Biochemist: The target is a DUF177 domain-containing protein from Bacteroidota.

Target sequence: MKKRDFDIAFRGLALGPHEFQYDLDDTFFTLFEYSDYQGLIGKAELMMLKSETVLDLEWRFTGNIEAPCDVTNEVYTQALTNSFAMQIKFGDEYNDENEELLILPHGDYKFNVGQMIYELVVLSIPSKLLGPNAGSGLEDFIEEEEDEKEEKTDPRWDQLKNLLNK

Starting minibinder: QKEKEEKFKELKEIIKNVAPFFLPREARLMKEIVRQAESGRRFSSRYKKYLKKNFPKNFDFFELLFKVIKKIQ

Modelled complex:
């Protein structure tokens, strides 16, 4: 699997709908140097509607990873699903600050969807990974008590703020 | 270029130092964000929305991290 496998050359496409499919496995994670999880098997699907000045994209992902259960540490198969919609428009500079809109520089004839698929997959992973044996038998103190305030001696933010201000 | 490399090296050291104060999954995610940013990748607002939804207690730290990354890049 190579980065160029995710190029879409849109300039030569007719106006109207176009479909793209990407079969994903651990070689995709390797391509992005992603090491948090493994055992990826899935499919990312793109429906792209080409208009004269806009590309409308609808993304869908379904798949699985092998993940350790947060309760039991036993590895299990975690099912993953995700979808999102976005637009591509053209402007002076690349801009991805808007959740639903991507701006590409004028003159581009292709774009690479690898990062979009990476986020589609990674953002499908739940914050809590609960395997089949994570039943109610061991609810030991995962309760976070909210402190009134974080301690003022905590250096976490100071180090990062110093780098921001340099 | 060399200045950017030095700043990313400093940022990685900061993340390593603060990791024990976070959940293991948060610490792994911070390290991944820095690594992807160092390779030139940018993060969509969907990524930030995911972090706010799934890790709300420490979202302010992630937001500060993204500000630092943007300045370095």
């Amino acid at each position: 699997m190579k980065k160029r496998d995710f190029d879409i050359a849109f300039r030569g496409l007719a106006l109207g709908p176009h479909e793209f499919q990407y079969d994903l496995d651990d070689t995709f994670f390797t391509l992005f140097e992603y090491s948090d999880y493994q055992g990826l098997i899935g499919k990312a699907e793109l429906m792209m509607l080409k208009s004269e000045t806009v590309l409308d994209l609808e993304w869908r992902f379904t798949g699985n990873i092998e993940a350790p259960c947060d309760v039991t540490n036993e590895v299990y198969t975690q099912a993953l699903t995700n979808s999102f919609a976005m637009q591509i428009k053209f402007g002076d500079e690349y801009n991805d600050e808007n959740e639903e809109l991507l701006i590409l520089p004028h003159g581009d004839y292709k774009f690479n969807v690898g990062q979009m698929i990476y986020e589609l997959v990674v953002l499908s992973i739940p914050s809590k990974l609960l395997g089949p044996n994570a039943g109610s038998g061991l609810e030991d103190f995962i309760e976070e008590e909210e402190d009134e305030k974080e301690e003022k001696t905590d250096p976490r933010w100071d180090q990062l703020k110093n780098l921001l201000n340099k | 270029q060399k200045e950017k490399e030095e700043k990313f090296k400093e940022l990685k050291e900061i993340i390593k130092n603060v990791a024990p104060f976070f959940l293991p999954r948060e610490a792994r995610l911070m390290k991944e964000i820095v690594r992807q940013a160092e390779s030139g990748r940018r993060f969509s607002s969907r990524y930030k929305k995911y972090l706010k939804k799934n890790f709300p207690k420490n979202f302010d730290f992630f937001e500060l991290l993204f500000k630092v990354i943007k300045k370095i890049q």

Structural biologist: All structures and binding outcomes here are predicted from computer models of the interface, not measured.

Biochemist: What is the expected outcome of the binder mutation K70->E?

Structural biologist: Binding is likely comparable to the starting design, which remains our template. K70, on helix 4, only grazes the target's E97, and glutamate finds no steady partner, so little seems at stake.

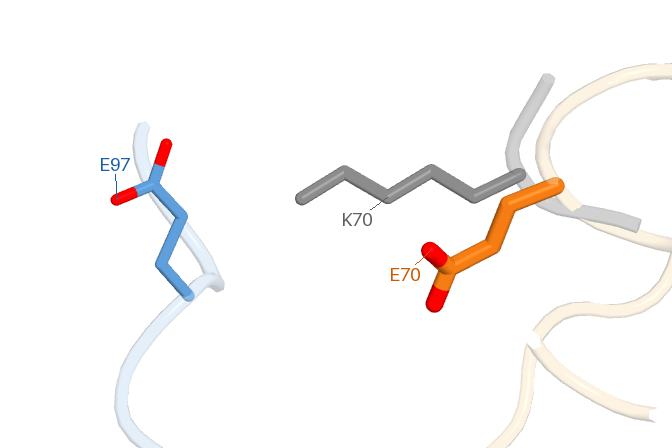
K70->E near target E97, with the old side chain gray, the new one orange and target residues blue. Dashes in these pictures mark polar contacts in a single prediction; the discussion ignores those that don't recur across predictions.

Biochemist: How do R25->K and K49->R change affinity?

Structural biologist: They probably leave it unchanged, so neither is kept. On helix 2, K25 retains the salt bridge to target D70, loses hydrogen bonds to Y37 and the P126 backbone, and meets L129. On helix 3, R49 preserves the salt bridge to target E99. Conserving both charges may be enough.

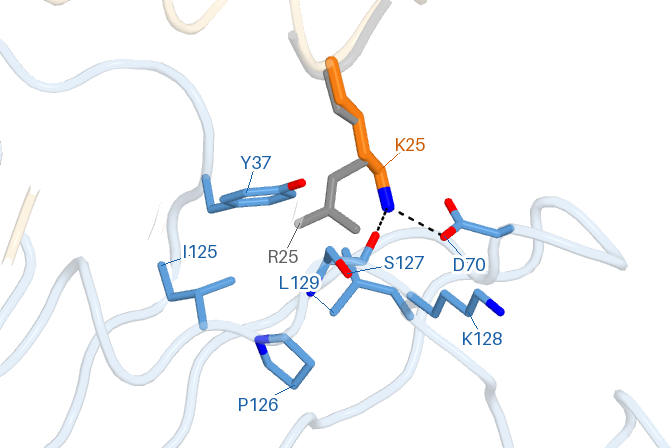
R25->K beside target Y37, D70 and I125 through L129.

Biochemist: What happens when the binder carries R25->Y?

Structural biologist: Predicted binding deteriorates, and the template stays. Arginine reaches the target's Y37, D70, P126 and S127, whereas tyrosine cannot be placed reliably. Its large neutral ring may fit poorly here.

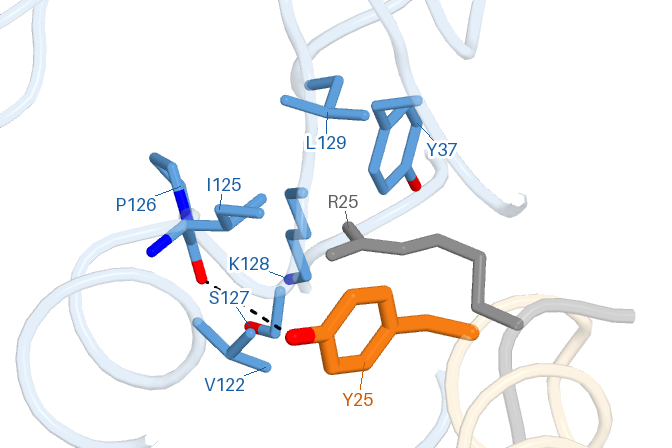
R25->Y beside target Y37, V122 and I125 through L129.

Biochemist: How's binding affected by F61->V with K71->Y?

Structural biologist: Hardly at all, as modelled, so neither carries forward. The smaller V61 still touches target W157 but loses L160. Y71 keeps a hydrogen bond to the target's K166 backbone while letting go of L164. Helix 4 seems to tolerate some lost packing.

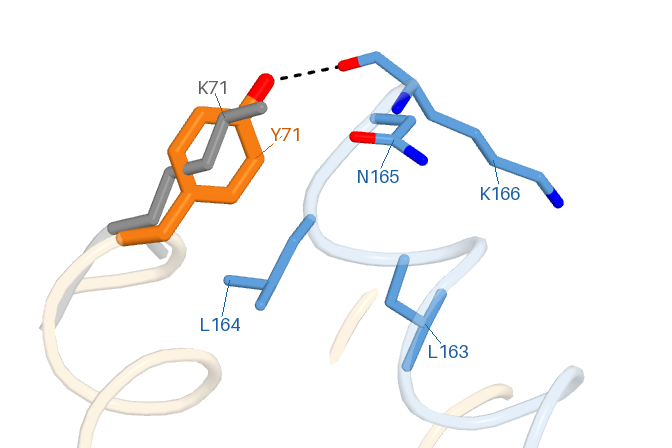
K71->Y beside target L163 through K166.

Biochemist: What should we expect from K49->N?

Structural biologist: Binding is likely comparable, and the template is unchanged. The salt bridge to target E99 gives way to a glancing contact, suggesting that this charge pair is dispensable.

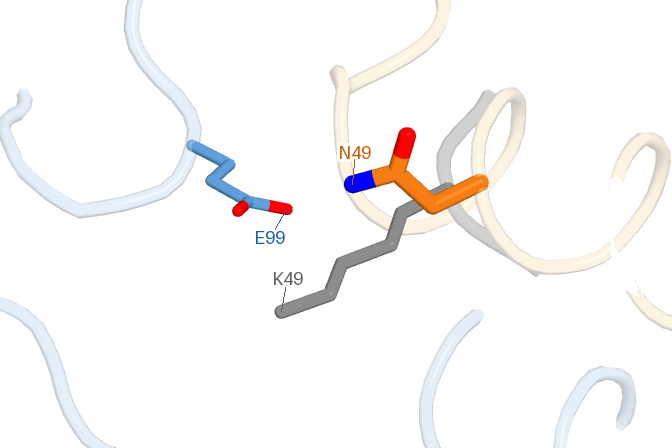
K49->N beside target E99.

Biochemist: How do R25->H and E32->D change affinity?

Structural biologist: They are predicted to raise it, and this candidate becomes the template. H25 gives up target Y37 and D70 but lies against I125 and S127, keeping the backbone hydrogen bonds. D32, like glutamate, contacts target Y34 and Y118. Nearby, binder R35 gains a salt bridge to target D36. Shorter side chains may seat helix 2 better, though neither mutation can take sole credit.

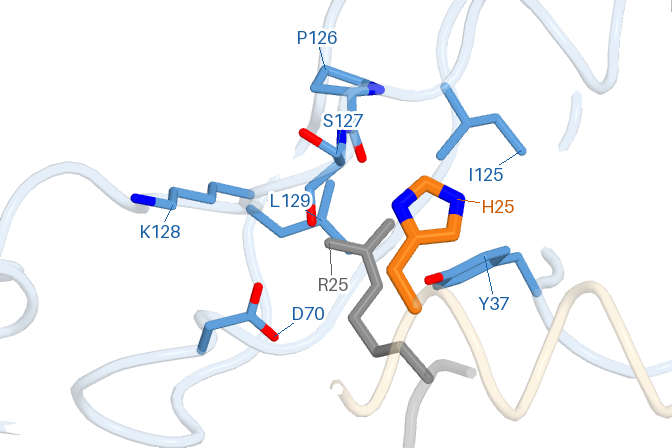
R25->H beside target Y37, D70 and I125 through L129.

Biochemist: What happens with R41->K and D60->E?

Structural biologist: Binding is expected to deteriorate, so both are dropped. In the binder's loop, K41 still rests on target F32 but lacks arginine's hydrogen bond to the L31 backbone. Position 60 touches target W157 either way. Binder H25 and R35 also lose contacts, which may contribute.

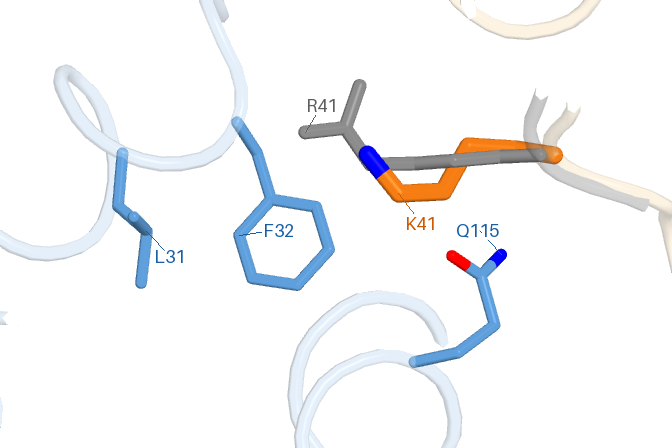
R41->K beside target L31, F32 and Q115.

Biochemist: How's binding affected by F43->P?

Structural biologist: Very positively, by prediction, making this the new template. Both residues only skim the target's Q115 and E119, so direct contacts don't explain it. Proline restricts the backbone and may hold the binder's loop in a useful shape. Elsewhere, binder Q36 gains a hydrogen bond to target Q115, while binder H25 loses its bonds to the target backbone.

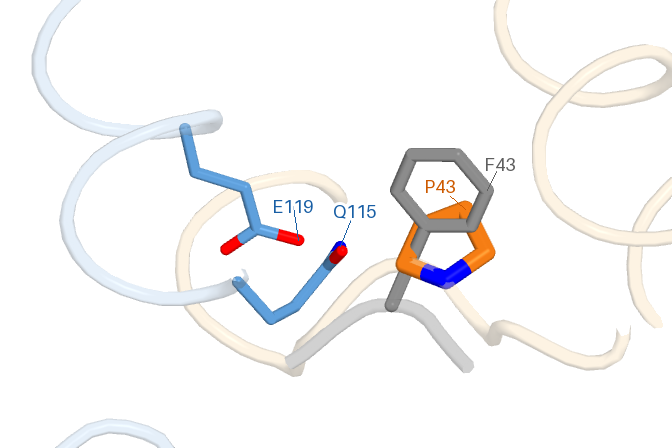
F43->P beside target Q115 and E119.

Biochemist: What is the expected outcome of Q36->K with K67->Q?

Structural biologist: Binding is likely much impaired, and the template stands. Binder Q36 normally engages target Q115 and Y118, while binder K67 leans on target L164. Neither replacement has a reliable modelled position, so the cause is unclear.

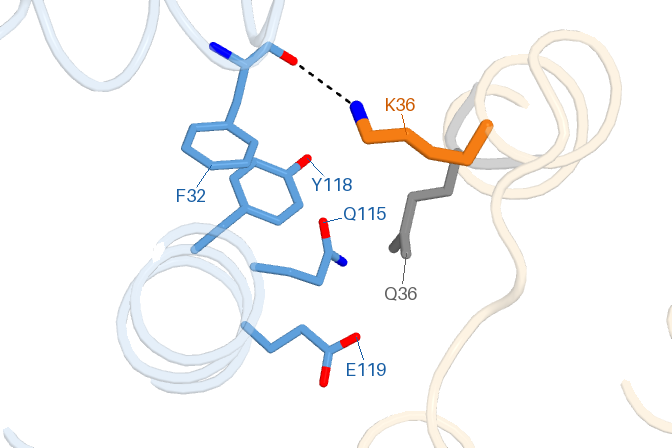
Q36->K beside target F32, Q115, Y118 and E119.

Biochemist: How do Y47->G and K71->I change affinity?

Structural biologist: They lower predicted affinity sharply, and neither is kept. In the template, Y47 lies against target E119 and L123, and K71 hydrogen-bonds to the target backbone at L164 and K166. Glycine removes the ring and can destabilize helix 3, while isoleucine's side chain cannot hydrogen-bond. Either could matter, but their placement is uncertain.

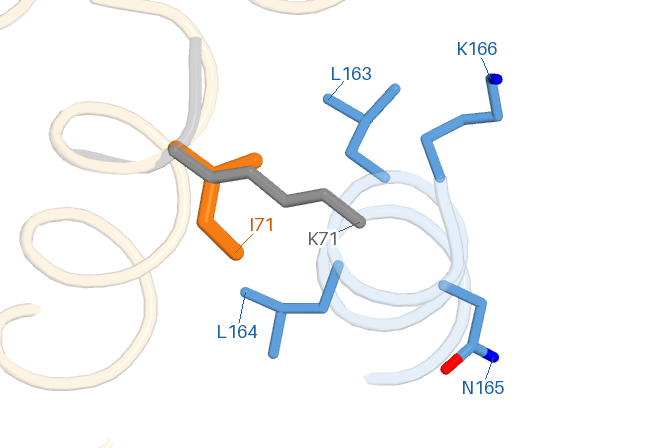
K71->I beside target L163 through K166.

Biochemist: What happens when the binder carries S45->A and Y47->F?

Structural biologist: Modelled binding deteriorates greatly, so we keep the template. A45 loses serine's hydrogen bond to the target's D96 backbone and its contact with E97. F47 still meets target E119 and L123, but binder Q36 and R41 lose their bonds to target Q115. Each mutation removes a hydroxyl, and either might help align this region.

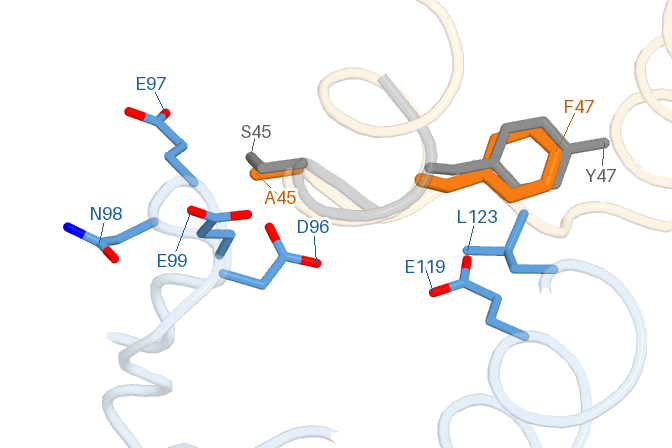
S45->A and Y47->F beside target D96 through E99, E119 and L123.

Biochemist: How's binding affected by E10->N with D32->E?

Structural biologist: Negatively, in the prediction, so both are discarded. On helix 1, N10 loses the salt bridge to target K166 and most contact with L163. E32 keeps target Y118 and adds Y34, but binder R35 loses its bridge to target D36. Either lost charge pair could contribute.

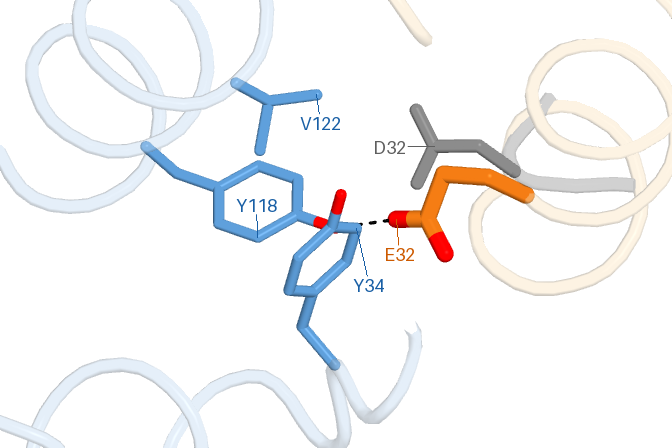
D32->E beside target Y34, Y118 and V122.

Biochemist: What should we expect from D32->Q?

Structural biologist: Binding is likely much impaired, so D32 stays. Glutamine still hydrogen-bonds to target Y118, yet binder R35, Q36 and R41 lose polar links to target D36, Q115 and F32, respectively. A short, negatively charged side chain may help organize these neighbors.

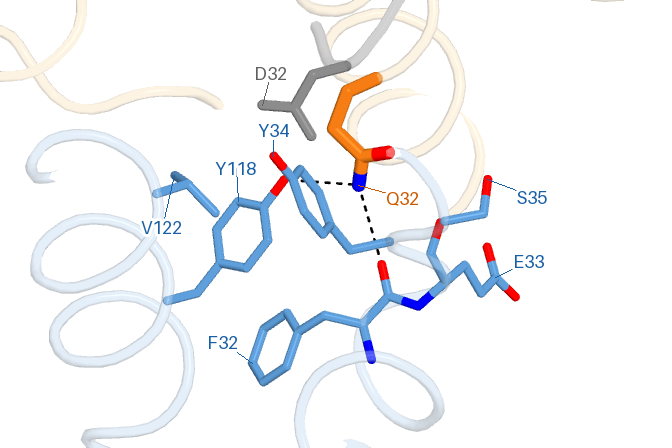
D32->Q beside target F32 through S35, Y118 and V122.

Biochemist: How do H25->I and R28->V change affinity?

Structural biologist: They are predicted to lower it, and the template holds. I25 touches target Y37 and S127, and V28 touches target D36 and Y37, but R28's hydrogen bond to that tyrosine is gone. Nonpolar contact may be a poor substitute on this polar patch.

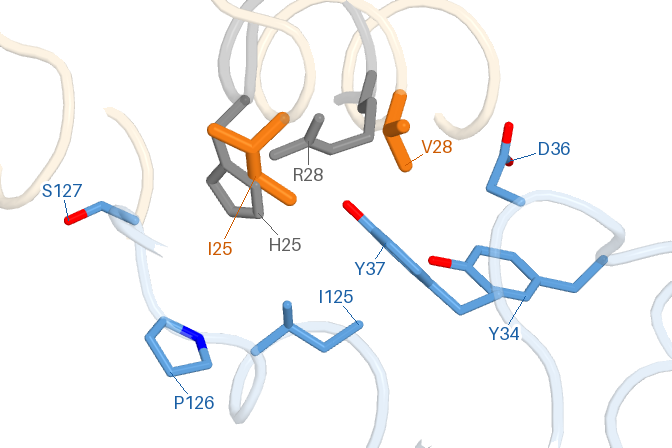
H25->I and R28->V beside target Y34, D36, Y37 and I125 through S127.

Biochemist: What happens with P24->K and K49->N?

Structural biologist: Predicted binding improves, and this candidate becomes the template. P24 has no steady partner, whereas K24 hydrogen-bonds to the target's D70 backbone, and binder R28 gains a salt bridge to that aspartate. N49 trades a salt bridge with target E99 for a hydrogen bond. Since K49->N alone is about neutral, K24 may be responsible, though that comparison uses an earlier template.

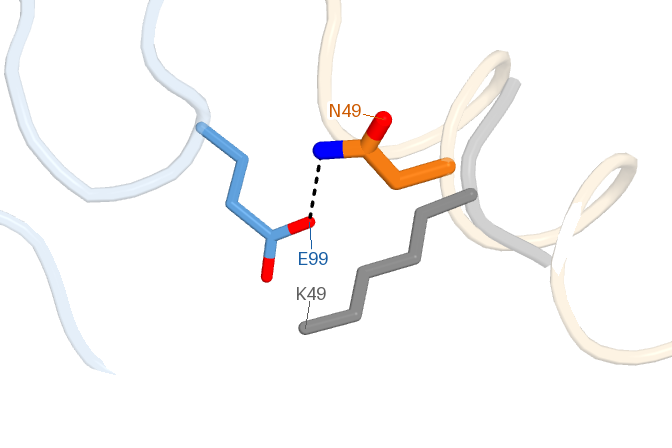
K49->N beside target E99.

Biochemist: How's binding affected by N17->D with R42->K?

Structural biologist: It isn't really, as computed, so neither is adopted. D17 loses contact with target R156, and K42 loses the salt bridge to target D96. Neither interaction appears essential.

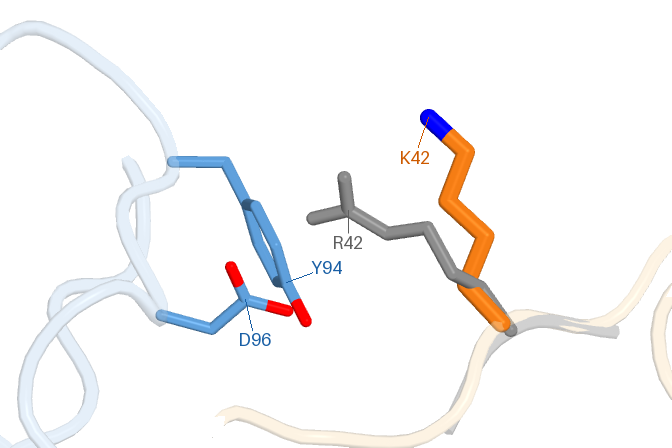
R42->K beside target Y94 and D96.

Biochemist: Which candidate is best overall?

Structural biologist: The one carrying P24->K, R25->H, E32->D, F43->P and K49->N. It is predicted to bind far better than the start, with a confidently modelled interface.

Final sequence: QKEKEEKFKELKEIIKNVAPFFLKHEARLMKDIVRQAESGRRPSSRYKNYLKKNFPKNFDFFELLFKVIKKIQ

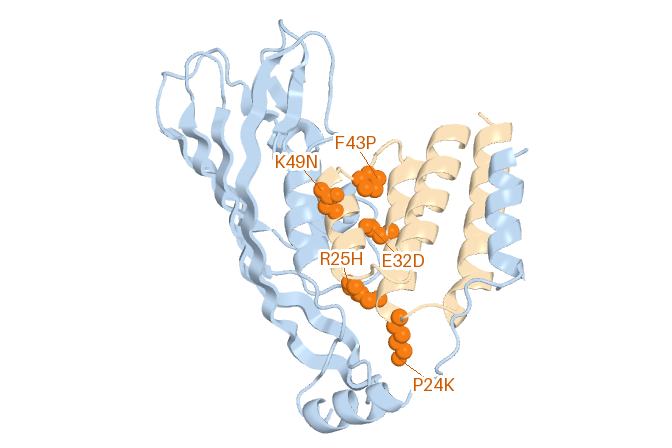
The final complex, with the target pale blue, the binder pale orange and side chains that differ from the start as orange spheres.

Biochemist: So what does this target want from a binder?

Structural biologist: The predictions favor a hydrophobic patch alongside a polar network. Binder I14, F61, L64 and V68 cover the target helix bearing W157, L160, L163 and L164. On binder helix 2, they favor positive K24 and R28 near target D70, histidine at 25, a short acid at 32 facing target Y118, and glutamine at 36 reaching target Q115.

In the binder's loop, proline at 43 gives the clearest single gain, and R41 is worth retaining against target F32. On helix 3, S45 and R46 offer polar groups to the target's acidic loop around E99, while Y47 lays its ring on target L123. Binder positions 49 and 70 look more forgiving.

The predictions argue against tyrosine at binder position 25 and glutamine at 32. They also disfavor nonpolar residues at 25 and 28 together, removing both hydroxyls at 45 and 47, lysine at 36 and glycine at 47, although those warnings come from paired mutations whose separate effects are unknown.